# Mutating a minibinder against UPF0102 protein SAMN02745181_1387

The target is UPF0102 protein SAMN02745181_1387, from Verrucomicrobiales.

Target sequence: MTDRQGERIAPHEIGRMGEKMARLQLMKEGRRILYKNFRGPKGGEVDIVARDGEVLTFVEVKTRRRREGSRPLDAVTPAKQELIERGARAWLYMLKETDFLWRFDVVEVTLEEGKKPEVNVVKDFF

Starting binder sequence: MKEMINLLRKLAESKDPEERKKIKKELREKFGDRAQRFLDFFDEDGDEESNRQLRQFVNVLSFIFQ

Co-folded model of the target and the binder:
């Protein structure tokens, strides 16, 4: 993805765009965004925490460019999966004396120049 | 739990170091380990980012306990 001067947009800017698109799609589906970009003291990560009705959802955002190379971008490595799981566990620990329903979801955002971003919400991924 | 959530909200909205110190003391005295657990995760002595994160956490608590 490039800007108006033809410069490539930095990878962190692409991720930030994807997270924004994911939040907009989740809100369109009726969720309420409660917490963004959690980083726990032990390094765990959660991109979005949002309520979906009575369920607290922990959401990972996976952003990729359509037709950018032949290799899958942003495959969840074992290390990344550990960071995501650690982030969810940090939330569960903080709230351990509390009854609540929770779920882990993934939002896939596909970016293609000249087209509207494609957003796919995958519920109950773990 | 409502009283703890209200104190955490006041903390997240306070810019006055002395007010913040009093709120933290009240949280620890009234709610012990649970309050300390939350403070350990979110409190960086009034840094804007930490306050933003604490306010987001209060939103989660408010959802859970409403």

All structures and the effects of all mutations are computed predictions, not measurements.

## Round 1

The binder receives isoleucine in place of Phe38 and methionine in place of Phe42, which is predicted to destabilize the complex. Both original rings, on helix 3, rest against target Met94, and Phe42 also meets target Tyr35. The variant cannot be placed reliably, so lost aromatic packing is only a possible cause. The starting design remains the incumbent.

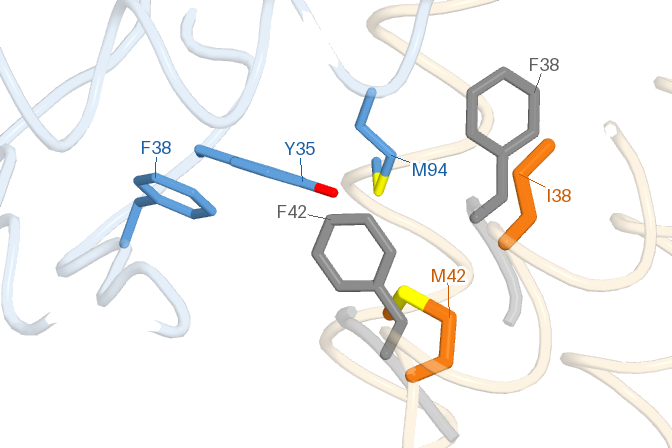
Binder Ile38 and Met42 are shown near target Tyr35, Phe38 and Met94, with old side chains gray, new ones orange and target residues blue. Throughout, dashed lines are the polar contacts of just the one model drawn; the text follows the consensus of the predictions, so the two can differ.

## Round 2

With leucine in place of Arg37, leucine in place of Val60 and proline in place of Phe63, predicted binding is reduced. No dependable pose emerges. Leucine cannot reproduce Arg37's salt bridge to target Glu97 or its hydrogen bond to the backbone of target Tyr93. Proline may also distort helix 4 where it covers target Leu34 and Leu56.

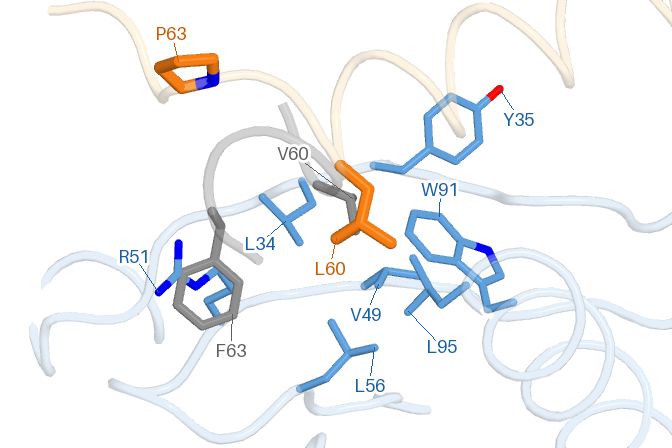
Binder Leu60 and Pro63 appear with target Leu34, Tyr35, Arg51, Leu56 and Trp91.

## Round 3

Proline in place of Arg34 and methionine in place of Gln53 are predicted to be deleterious. In the incumbent, Arg34 pairs with target Glu97 and Gln53 lies against target Tyr35. The new contacts are uncertain, but proline removes a positive charge and lacks a backbone amide hydrogen, which could unsettle helix 3.

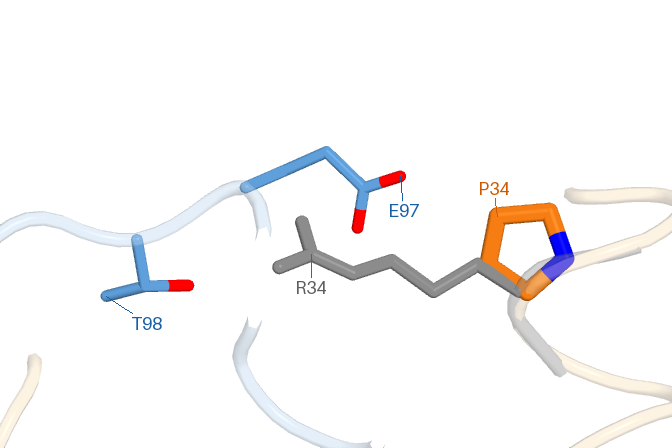
Binder Pro34, overlaid on the incumbent's pose, appears with target Glu97 and Thr98.

## Round 4

Isoleucine in place of Phe38, valine in place of Phe41 and glutamate in place of Phe63 are predicted to improve binding. Binder Ile38 still meets target Met94, while Val41 keeps target Phe38, Tyr93 and Met94 but gives up Pro41 and Ala90. Binder Glu63 trades broad packing around target Leu34 for a salt bridge with target Arg32, on a strand.

Elsewhere, binder Asp40 gains a hydrogen bond to target Tyr93, and binder Gln53 bonds to target Tyr35 and Arg39, although helix 4 loses some packing. Smaller side chains may let these polar groups engage, but no mutation can be credited alone. This variant becomes the incumbent.

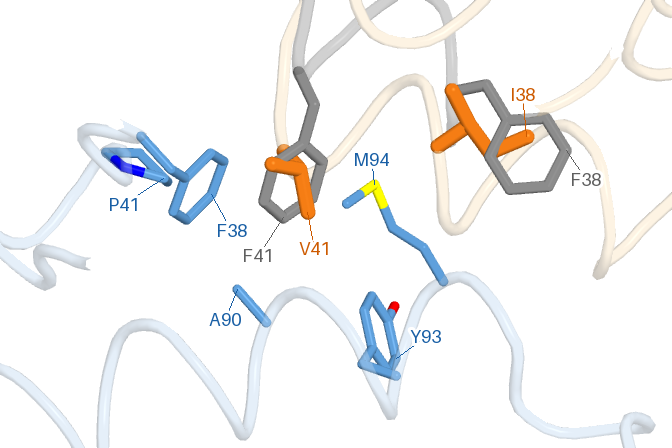
Binder Ile38 and Val41 are shown with target Phe38, Pro41, Ala90, Tyr93 and Met94.

## Round 5

Tyrosine in place of Arg37, valine in place of Phe57 and tryptophan in place of Glu63 are predicted to be severely damaging. The variant has no trustworthy pose. Neutral rings cannot maintain the salt bridges to target Glu97 and Arg32, and valine may be too short to replace Phe57 against the target's helical Trp91 and Met94.

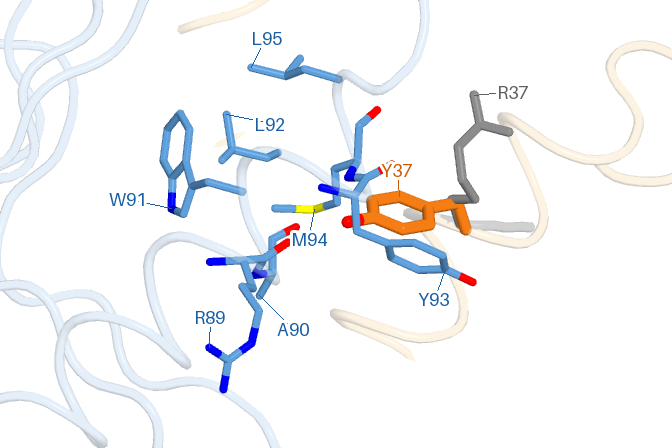
Binder Tyr37, superimposed on the incumbent's pose, appears with target residues Arg89 through Leu95.

## Round 6

Valine in place of Ile38 and valine in place of Leu61 are predicted to impair binding. Position 38 keeps its contact with target Met94, and position 61, which only grazed target Leu95, joins it there. However, the binder shifts, bringing its Met4 and Leu8 onto that methionine while its Arg37 loses the salt bridge and backbone hydrogen bond. The added nonpolar contact apparently does not compensate.

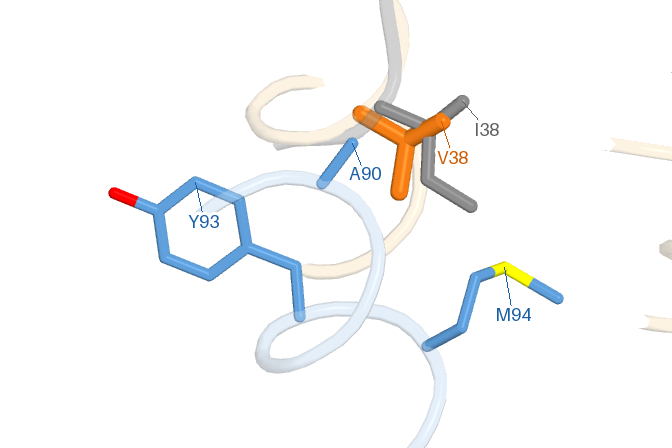
Binder Val38 appears with target Ala90, Tyr93 and Met94, with the incumbent overlaid on the new pose.

## Round 7

This round puts aspartate in place of Arg37, leucine in place of Val41 and phenylalanine in place of Gln53. Predicted binding is greatly reduced, and the pose is unresolved. Aspartate would bring a negative charge toward target Glu97, probably turning attraction into repulsion. Phenylalanine also lacks the amide through which Gln53 bonds to target Tyr35 and Arg39.

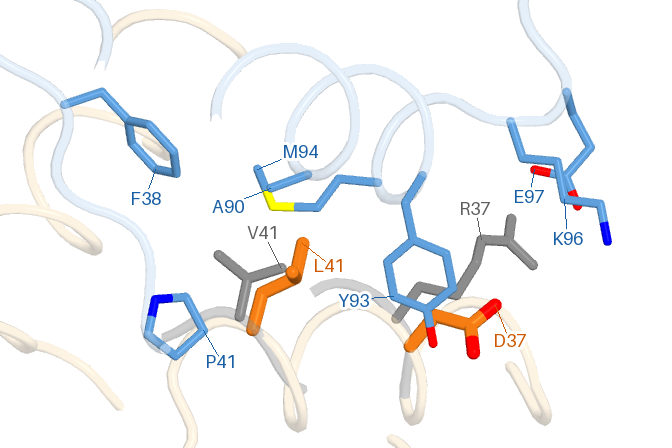
Binder Asp37 and Leu41, laid onto the incumbent's pose, appear with target Phe38, Tyr93, Met94, Lys96 and Glu97.

## Round 8

Glycine in place of Ala12, together with methionine in place of Phe57, is predicted to destabilize the complex. Met57 retains target Trp91 and Met94 and adds Ala90, but the binder moves and its Arg37 loses the bonds to target Tyr93 and Glu97. Position 12 has no lasting target contact before or after. Flexible glycine might loosen helix 1, though this pair cannot separate the two effects.

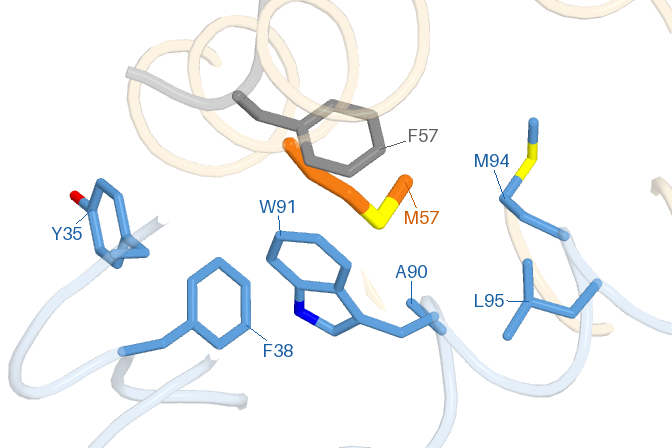
Binder Met57 is shown with target Tyr35, Ala90, Trp91 and Met94.

## Round 9

Isoleucine in place of Asp40, valine in place of Glu63 and valine in place of Ile64 are predicted to impair binding sharply. The new arrangement is uncertain. Nonpolar side chains cannot supply Asp40's hydrogen bond to target Tyr93 or Glu63's salt bridge to target Arg32, and shortening Ile64 may weaken its contact with target Phe100.

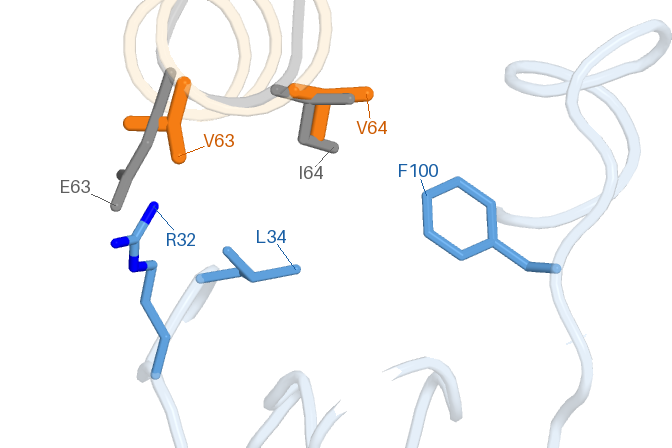
Binder Val63 and Val64 appear with target Arg32, Leu34 and Phe100.

## Round 10

With valine in place of Arg37, isoleucine in place of Val41 and glutamine in place of Glu63, predicted binding is reduced. Without a reliable pose, the explanation rests on chemistry. Glutamine keeps glutamate's approximate shape but not its charge, and valine is short and neutral, so neither can form the incumbent's salt bridge at its position.

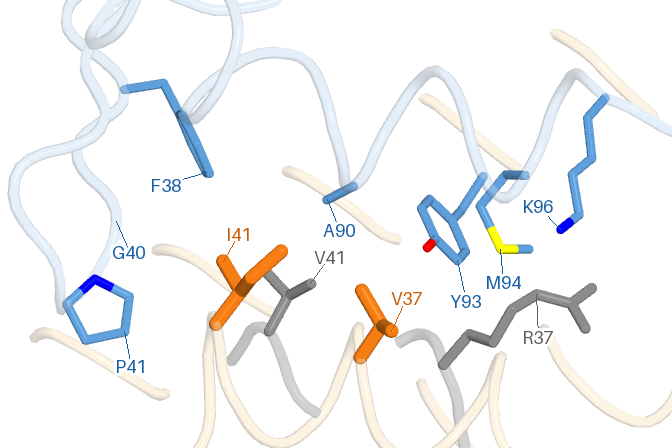
Binder Val37 and Ile41 are shown with target Phe38, Pro41, Tyr93, Met94 and Lys96.

## Round 11

Isoleucine in place of Asp40, tryptophan in place of Gln53 and glutamate in place of Gln56 are predicted to destabilize the complex strongly. All three original residues make hydrogen bonds, Gln56 to the backbone of target Lys36. The variant's placement is unclear, but charged glutamate cannot donate a hydrogen bond as glutamine can, and tryptophan may crowd target Tyr35.

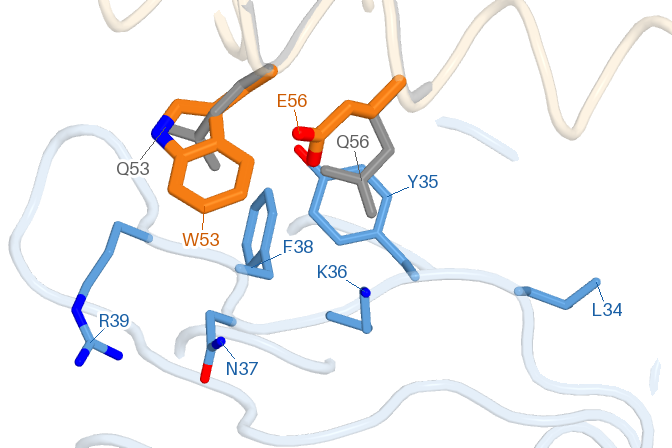
Binder Trp53 and Glu56, overlaid on the incumbent's pose, appear with target residues Leu34 through Arg39.

## Round 12

Tyrosine in place of Val41, tyrosine in place of Gln53 and proline in place of Glu63 are predicted to be deleterious. In a shifted pose, Tyr41 bonds to the backbone of target Arg86 and Gly87, Tyr53 lies along target Arg39 to Pro41, and Pro63 touches target Leu34. These contacts seem a poor exchange for Gln53's hydrogen bonds and the salt bridges of binder Arg37 and Glu63.

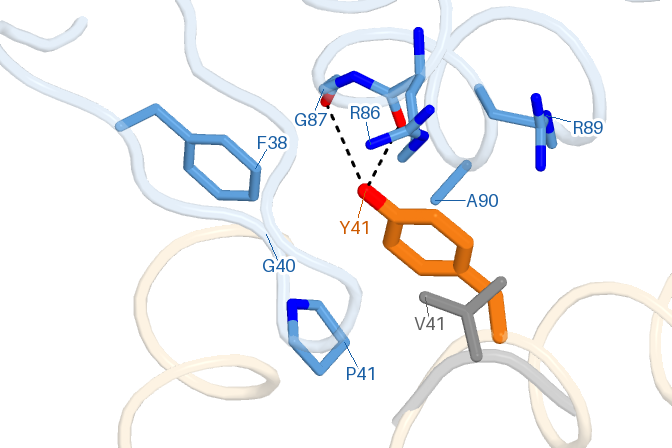
Binder Tyr41 appears with target Pro41, Arg86, Gly87, Arg89 and Ala90, with the incumbent superimposed on the new pose.

## Round 13

Lysine in place of Arg34 and alanine in place of Val60 are predicted to stabilize the complex greatly. Lys34 rests against target Glu97, which the arginine only brushed in the incumbent. Ala60 keeps target Leu34 and lets go of Trp91. Nearby, binder Phe57 gains target Tyr35, and binder Glu63 and Ile64 reach target Leu34, although binder Gln53 loses its side-chain hydrogen bonds.

Small, helix-favoring alanine may let helix 4 settle against the target strand, but its contribution cannot be separated from lysine's. Both mutations pass into the new incumbent.

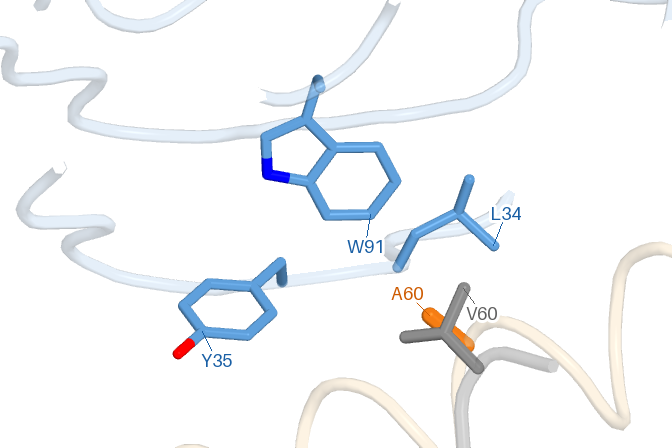
Binder Ala60 is shown with target Leu34, Tyr35 and Trp91.

## Round 14

The next variant has lysine in place of Arg37, isoleucine in place of Ala60 and tyrosine in place of Phe65. Predicted binding is much reduced, with no convincing pose. Lysine preserves charge but may not reproduce arginine's simultaneous bonds to target Tyr93 and Glu97. Isoleucine could crowd target Leu34, while the effect of a new hydroxyl near target Thr98 is unknown.

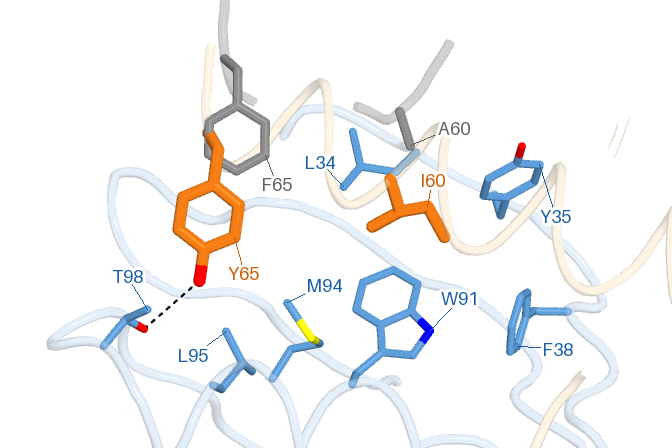
Binder Ile60 and Tyr65 appear with target Leu34, Tyr35, Trp91, Leu95 and Thr98.

## Round 15

Serine in place of Lys34, valine in place of Arg37 and threonine in place of Asp40 are predicted to be damaging. Ser34 touches target Lys96 instead of Glu97. Val37 lies against target Tyr93 and Met94 without arginine's polar bonds, and Thr40 drops the hydrogen bond to target Tyr93. These losses plausibly outweigh the contacts gained along helix 4.

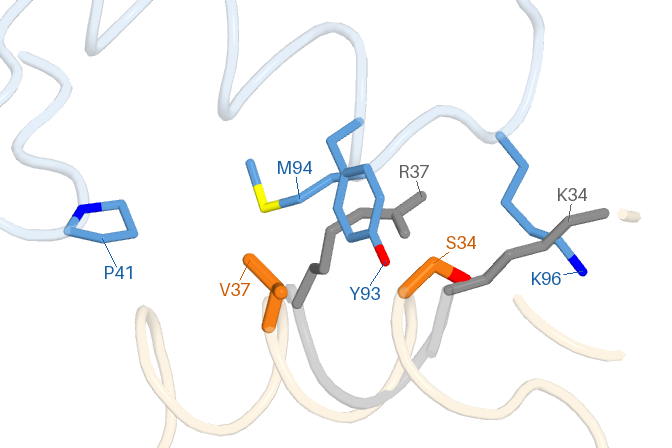
Binder Ser34 and Val37 appear with target Pro41, Tyr93, Met94 and Lys96, with the incumbent laid onto the new pose.

## Round 16

Tyrosine in place of Phe42, tyrosine in place of Gln56 and threonine in place of Phe65 are predicted to be highly deleterious. Tyr42 keeps target Met94 but loses Tyr35 and Phe38, perhaps because its hydroxyl fits poorly there. Tyr56 still meets target Tyr35 but lacks the hydrogen bond to target Lys36, and Thr65 disengages from target Thr98. Binder Arg37 also loses its salt bridge, so the cost is probably shared among several sites.

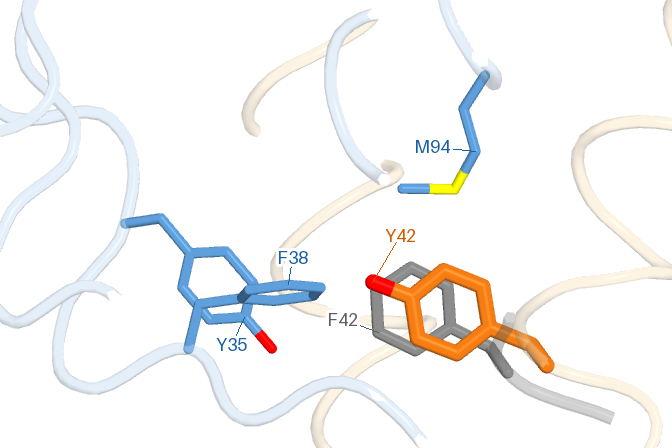
Binder Tyr42 is shown with target Tyr35, Phe38 and Met94.

## Round 17

Asparagine in place of Glu44, methionine in place of Phe57 and leucine in place of Ile64 are predicted to be beneficial. Leu64 keeps target Leu34 and Phe100 and adds Arg51 and Trp91, suggesting that its different branching suits this patch. Met57 preserves contact with target Tyr35, Trp91 and Met94, so methionine is compatible here despite round 8. Binder loop position 44 has no persistent target contact in either form.

Binder Gln53 regains a hydrogen bond to target Tyr35, while binder Asp40 loses its bond to target Tyr93. No mutation is tested alone, and all three enter the incumbent.

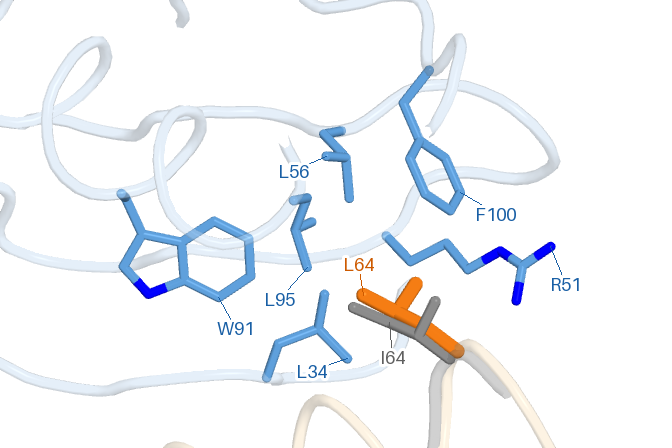
Binder Leu64 appears with target Leu34, Arg51, Leu56, Trp91, Leu95 and Phe100.

## Round 18

Leucine in place of each of Asp40, Val41 and Ala60 is predicted to impair binding severely. The variant cannot be positioned with confidence. Asp40 no longer has a steady contact to lose, so crowding is a plausible cause, either at position 41 against target Phe38, Pro41 and Met94, or at position 60 against target Leu34 and Trp91.

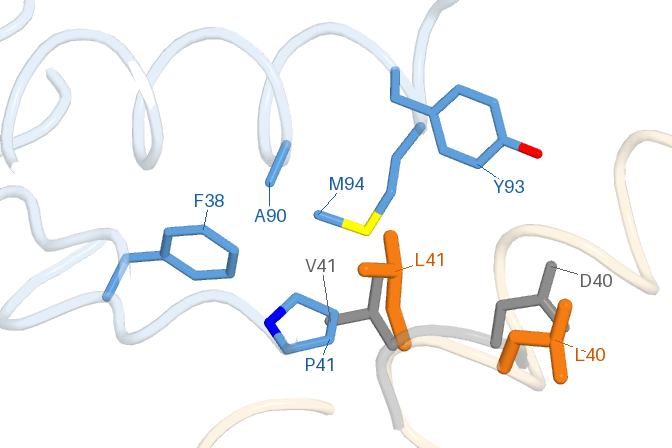
Binder Leu40 and Leu41, overlaid on the incumbent's pose, appear with target Phe38, Pro41, Ala90, Tyr93 and Met94.

## The final design

The best design is the incumbent from round 17, carrying the mutations of rounds 4, 13 and 17. Its interface is modelled with confidence, and predicted binding is greatly improved over the start.

Final binder sequence: MKEMINLLRKLAESKDPEERKKIKKELREKFGDKAQRILDVFDNDGDEESNRQLRQMVNALSELFQ

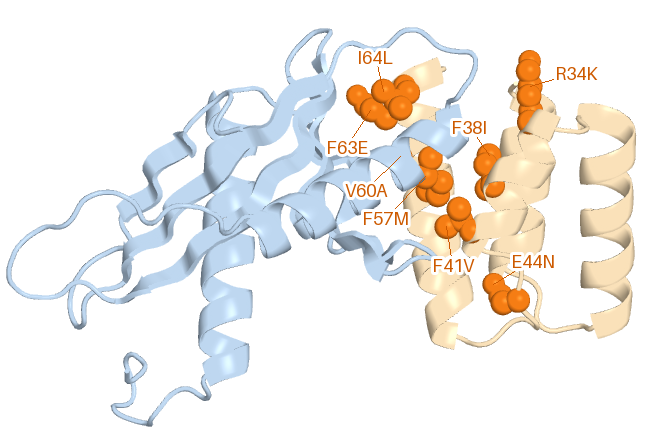
The final complex shows the target in pale blue and the binder in pale orange, with side chains that differ from the start as orange spheres.

## What the target wants from a binder

The predictions favor a close nonpolar fit of helices 3 and 4 over target Leu34, Tyr35, Trp91 and Met94. Because mutations always come in groups, preferences at single positions are inferences. Binder Ile38, Val41, Phe42 and Met57 surround target Met94, with phenylalanine also workable at 57. On helix 4, the favored combination has a small alanine at 60, leucine at 64 and phenylalanine at 65, the last against target Leu95, Thr98 and Phe100.

Around this core, the predictions favor matched polar partners. Binder Arg37 links target Glu97 and the Tyr93 backbone, with binder Lys34 alongside, and binder Glu63 pairs with target Arg32. Glutamines at binder positions 53 and 56 hydrogen-bond to target Tyr35 and Lys36.

Every variant that replaces binder Arg37, Gln53, Gln56 or Glu63 has reduced predicted binding, as does every variant that enlarges Val41 or position 60, or puts proline or glycine in a helix. Those changes look best avoided, along with extra packing gained at the expense of the salt bridges.